A small protein that binds peptide deformylase, the enzyme that removes the formyl group from newly made bacterial proteins, has to satisfy a chemically mixed surface. In this enzyme from the Terrabacteria group, the site places aromatic and aliphatic side chains among charged ones, with stretches of exposed backbone between them. The problem is to cover the greasy parts without stranding the polar ones.

The target sequence: MTVHRILQATDPRDEAVLRRKASRVRRFDDPALERLIADMLETMRAYQGVGLAAPQIGVLQRVIVAELPAEREGQEEKARRPRTFVLCNPEITALSQEQQVGEEGCLSLAGWYGEVARAQAVEVRFQDRHGRRKKMRAEGFLARVLQHEIDHLEGILFTDRVTDLSTLVRPAEEGEEAPALSPASRAA

The starting design, a 63-residue minibinder: MYIDAPRLLKALKQGKLRNPESLESLWEEIKFFANSPDTSEEQEKKYKKVLKEVEKVYKELAQ

Every structure and outcome here was computed, and no binding was measured. Mutations always refer to the binder, and each mutant was made from and compared with the working design, the best one up to that point.

The first mutant, D38M, was predicted to weaken binding sharply. In the loop after helix 2, D38 had hydrogen-bonded to the backbone of target A70. Methionine rested against target P82 instead, apparently a poor exchange for that bond.

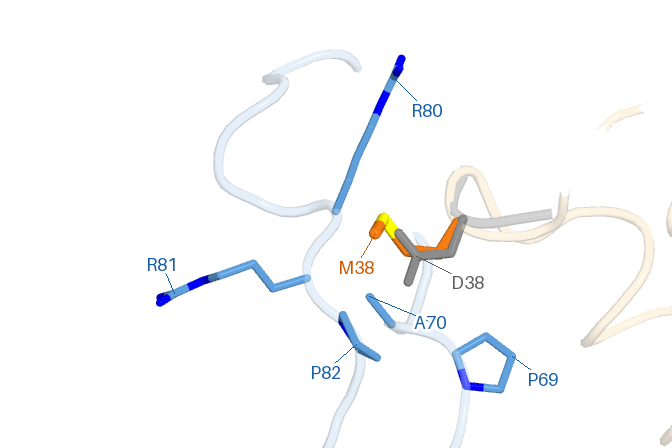
D38M near target A70 and P82, with the old side chain gray, the new one orange and target residues blue. Here and below, any dashes link polar atoms that lie close in one sampled model; the discussion ignores those that don't recur across predictions.

With N19Q, in the loop before helix 2, the modelled interaction became much weaker. N19 had hydrogen-bonded to target E115, and the mutant could not be placed reliably. Glutamine keeps the amide but adds a carbon, which suggests that reach matters here.

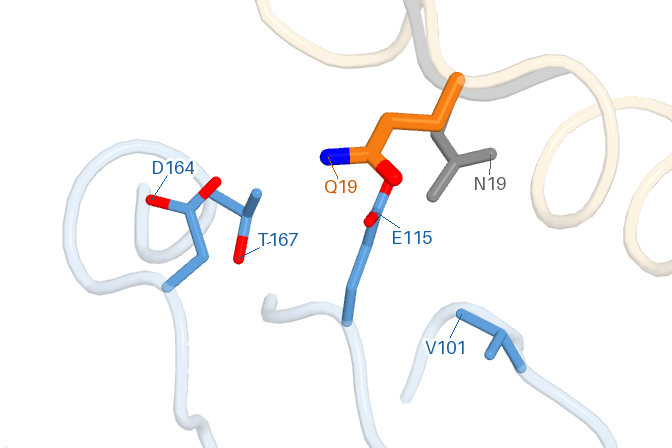
N19Q laid onto the earlier pose, near target V101 and E115.

S36T was far inferior by the score. This loop residue still lay against target P69 but lost its hydrogen bond to the backbone of A70, perhaps because the added methyl disturbed the geometry. Binder K10 and L17 also lost contacts.

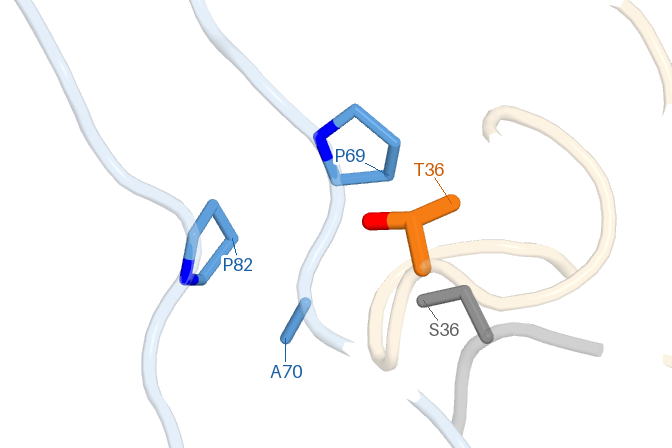
S36T beside target P69, A70 and P82.

N19L was predicted to destabilize the complex severely, and gave no dependable pose. Leucine is close to asparagine in size but cannot hydrogen-bond to target E115. Together with N19Q, this implies a need for both polarity and the right length.

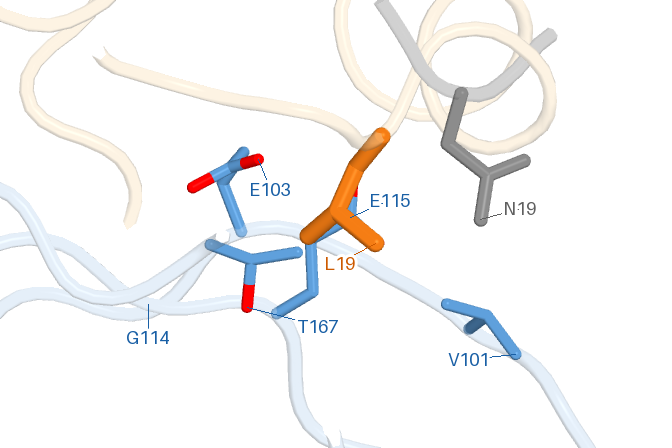
N19L laid onto the earlier pose, near target E103 and E115.

Combining D4L, R7Q, Q14Y and N19H made the modelled interaction far weaker. Loop residue D4 had contacted target Y113, while in helix 1, R7 had formed salt bridges and Q14 had grazed target P171. N19 was again replaced, but without a trustworthy pose no single mutation can be blamed.

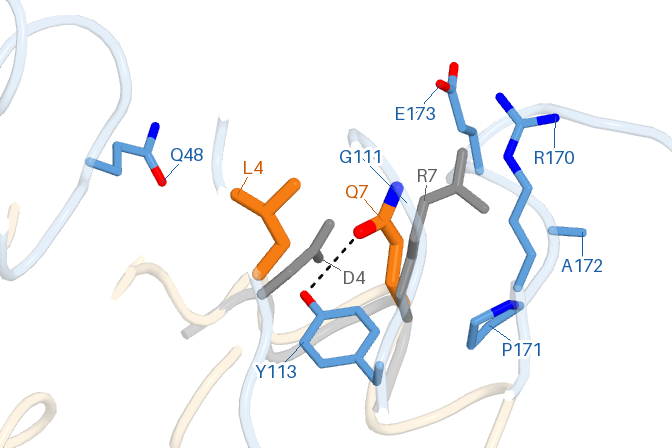
R7Q and D4L near target Y113, P171 and E173.

The mutant carrying I3M, N19R, S22L and S36I also scored as far inferior, with its placement uncertain. Near the N-terminus, I3 had made only slight contact, but N19 and helix 2 residue S22 had hydrogen-bonded to target E115, and S36 to target A70. Replacing these polar partners together plausibly hurt.

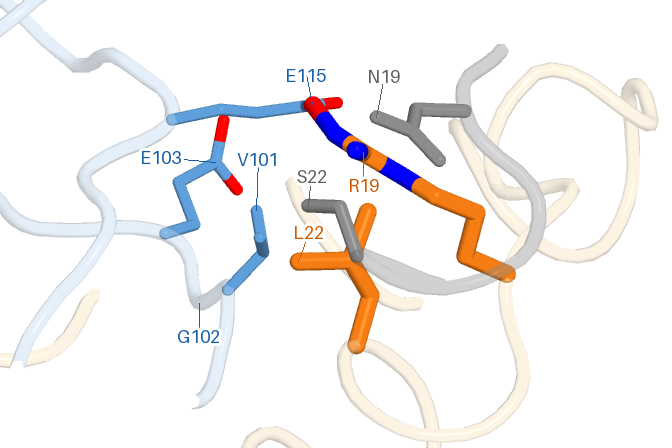
S22L and N19R near target V101, E103 and E115.

R7I was predicted to strengthen binding and became the working design. Arginine had formed salt bridges with target E173 and E176 and a hydrogen bond to the P171 backbone, but it also sat near the like-charged R170. Isoleucine gave these up, stayed against target G111 and P171, and reached Y113. Nonpolar packing and relief from repulsion seem to have outweighed the lost polar contacts.

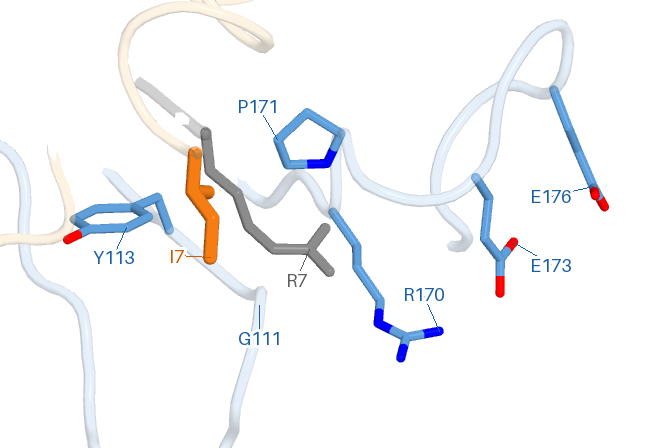
R7I among target G111, Y113, R170, P171 and E173.

Next, E29M with P37R weakened the modelled interaction greatly. In helix 2, methionine lay against target F141 as glutamate had. In the following loop, arginine kept proline's contacts with target A70 and R72 and added a backbone hydrogen bond to A70. These contacts do not explain the drop, though lost proline rigidity or repulsion from R72 might.

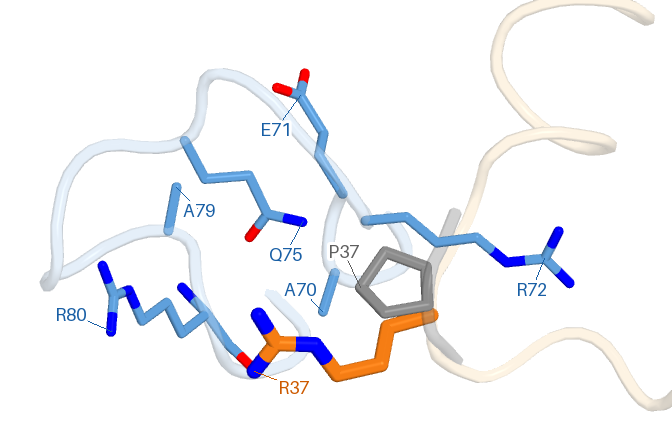
P37R near target A70, R72 and R80.

M1S, L17N, F33W and D38W together were predicted to destabilize the complex badly. M1 had filled a pocket lined by target V50, V145 and H148, which serine is probably too small to fill. Tryptophans replaced F33, a helix 2 residue against target F141, and the hydrogen-bonding D38, while loop residue L17 had been peripheral. No reliable pose emerged to separate these effects.

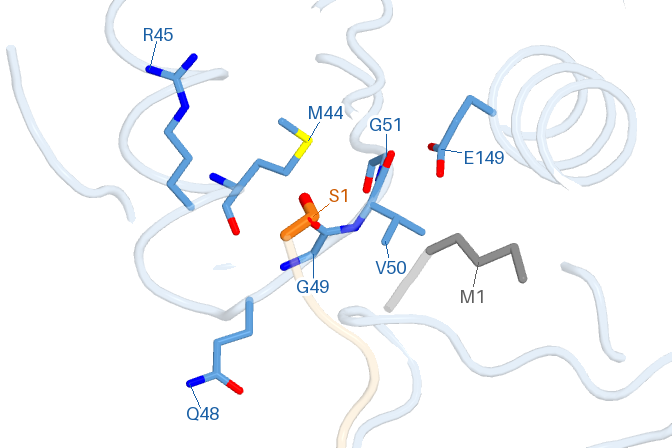
M1S laid onto the earlier pose, near target V50, G51 and E149.

The pair M1I and E21Y proved far inferior by the score. Isoleucine kept the backbone hydrogen bonds to target V50, G51 and E149 but no longer reached F141. In helix 2, tyrosine only brushed target V101, where glutamate had made firmer contact. Either loss could be responsible.

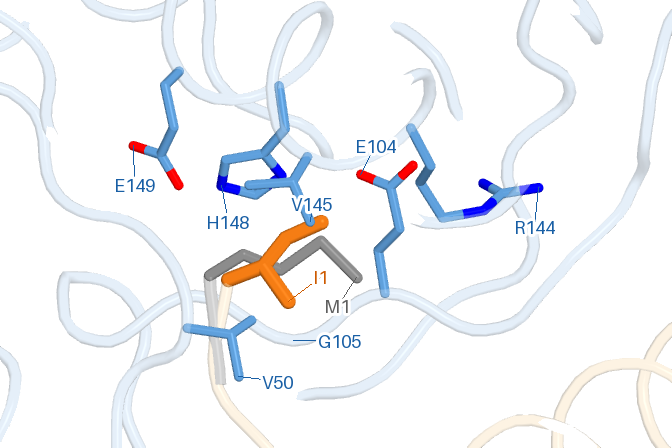
M1I among target V50, V145, H148 and E149.

A11L with S25T was predicted to stabilize the complex, and both were carried forward. In helix 1, alanine had touched only target P171, whereas leucine also covered Y113, V169 and R170. In helix 2, serine had only skimmed target V101, whereas threonine hydrogen-bonded to its backbone and met Q100 and G102. Both appear to fill spare room, so the credit cannot be divided.

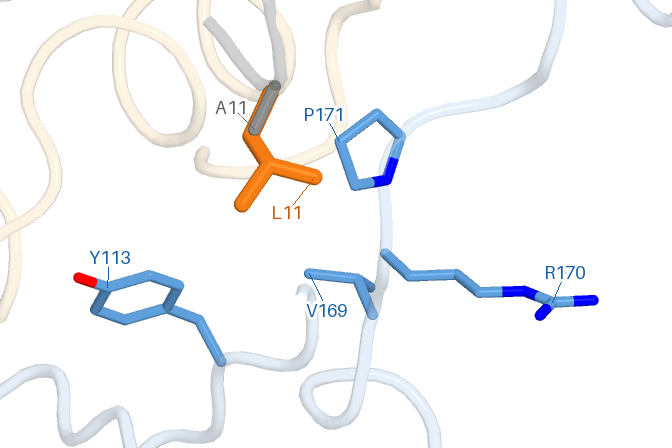
A11L against target Y113, V169, R170 and P171.

Predicted binding fell steeply with L8M and K16V. In helix 1, methionine kept leucine's contact with target Y113 and added E103. In the loop beyond, valine stayed against target V169 but lacked lysine's hydrogen bond to the R170 backbone. Binder L11 also slipped off V169 and R170, suggesting that this patch had loosened despite gains elsewhere.

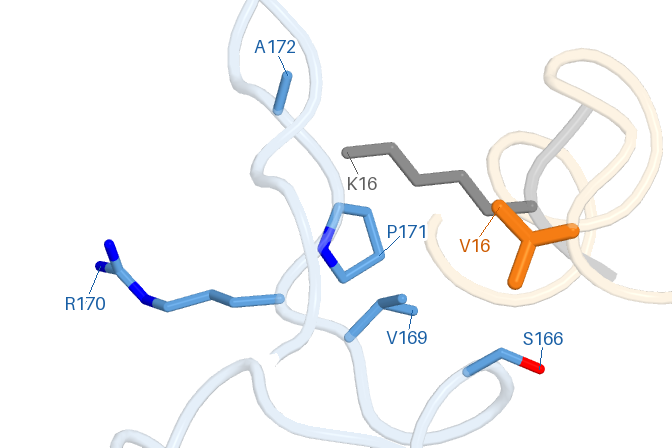
K16V near target V169, R170 and P171.

Y2I with Q43R left the modelled interaction about the same and was not kept. Near the N-terminus, isoleucine lost tyrosine's hydrogen bond to the backbone of target G111, but gained a backbone bond with G105 and contacts with Q48 and G49. The changes may have balanced. Position 43, in helix 3, hardly reached target Q48 either way.

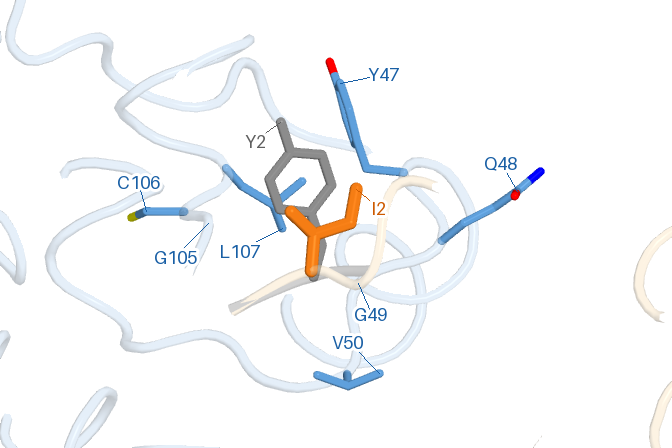
Y2I near target Q48, G49, G105, C106 and L107.

A mutant combining I3L, S22A, F32I and D38S was superior by the score and became the working design. L3 stayed on target F141, and I32 in helix 2 traded target E71 for F141 while keeping P69. A22 still touched target E115 without serine's hydrogen bond. S38 preserved the bond to target A70 that D38M had lost, and binder E28 gained one to target Q100. Better coverage of F141 may have helped, but no mutation was tested alone.

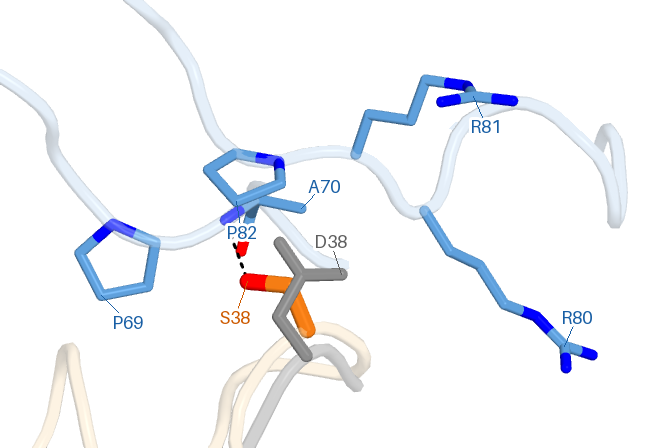
D38S near target A70, R80 and P82.

N35D with Q43R made little difference to predicted binding and was set aside. At the end of helix 2, aspartate lost a marginal contact with target R72, while R43 settled against target Q48. Both positions appear to lie at the fringe of the interface.

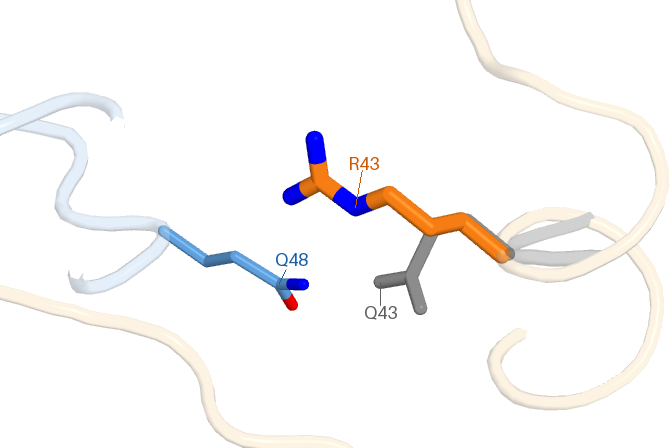
Q43R beside target Q48.

For D4N with L8E, the prediction was a greatly destabilized complex with no credible pose. D4 had hydrogen-bonded to target Y113 through its own backbone, which asparagine could also do. Replacing L8 against that aromatic residue with a charge is the likelier cause, although it was not isolated.

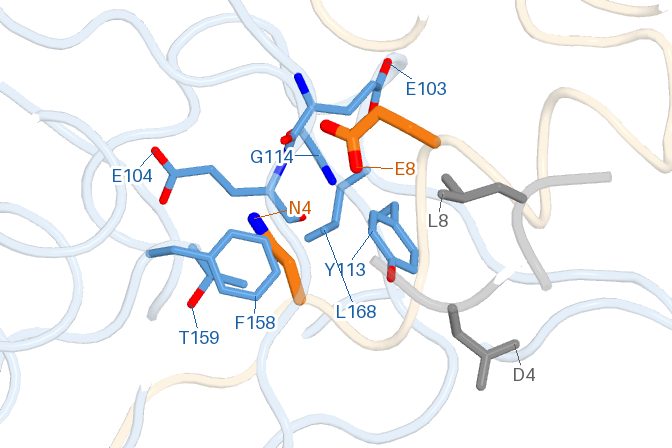
L8E and D4N laid onto the earlier pose, near target E103, E104 and Y113.

F33L scored about level with the working design, which stayed in place. Leucine met the same target residues, V50, P69 and F141, so an aromatic ring seems unnecessary here. Binder S36 and P37 lost contacts with target A70 at little apparent cost.

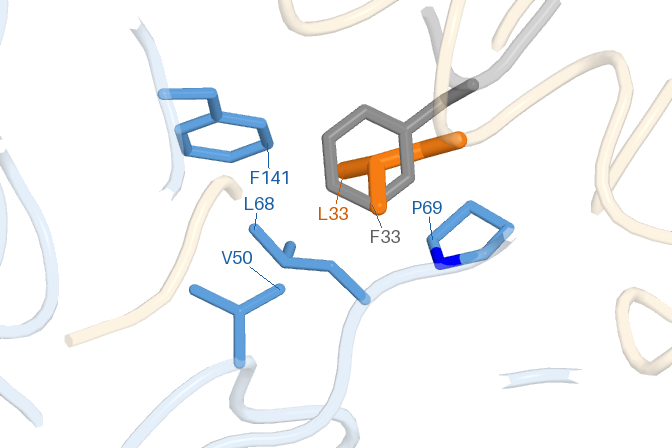
F33L among target V50, P69 and F141.

L17Q made the modelled interaction much weaker. Leucine had only grazed target E103 and V169, and glutamine just brushed E115. Yet the pose shifted, and binder L11 and Q14 lost contacts along target R170 to A172. Leucine may support the binder's own loop, an effect its target contacts would not reveal.

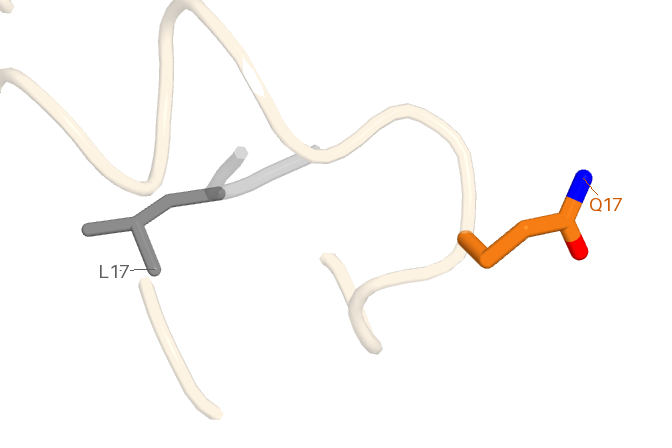
L17Q, with the old binder laid onto the new pose and no target residue close enough to draw.

The best design overall carried I3L, R7I, A11L, S22A, S25T, F32I and D38S. It was far superior to the start by the score, and its interface was predicted with confidence.

Its sequence: MYLDAPILLKLLKQGKLRNPEALETLWEEIKIFANSPSTSEEQEKKYKKVLKEVEKVYKELAQ

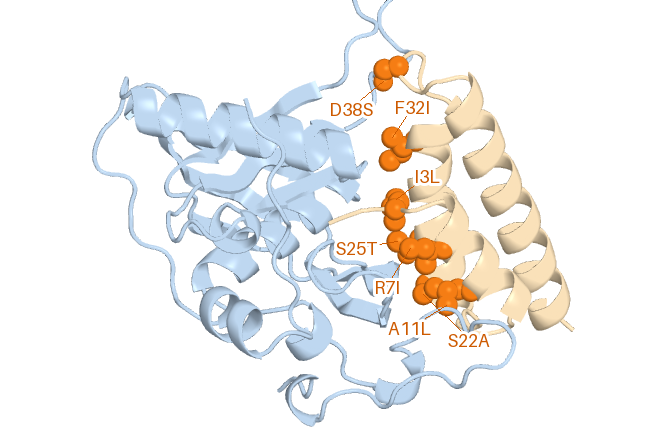
The final complex, with the target pale blue, the binder pale orange and side chains that differ from the start as orange spheres.

For this target, the predictions favor an N-terminal methionine in the pocket by target V50, V145 and H148, with the binder's first residues bonding through their backbone. They favor aliphatic side chains at binder positions 7, 8 and 11 over target Y113 and P171, and nonpolar ones at 3, 32 and 33 around target F141 and P69. Position 33 accepts leucine or phenylalanine.

The preferred polar contacts are short: binder N19 to target E115, T25 to the backbone of target V101, and serines at 36 and 38 to the backbone of target A70. Binder K16 adds a longer link to the backbone of target R170. The predictions argue against replacing N19, adding bulk at 36 or 38, or making L17 polar despite its slight contact. More tentatively, they discourage charge at position 8 and arginine beside the target's own arginines.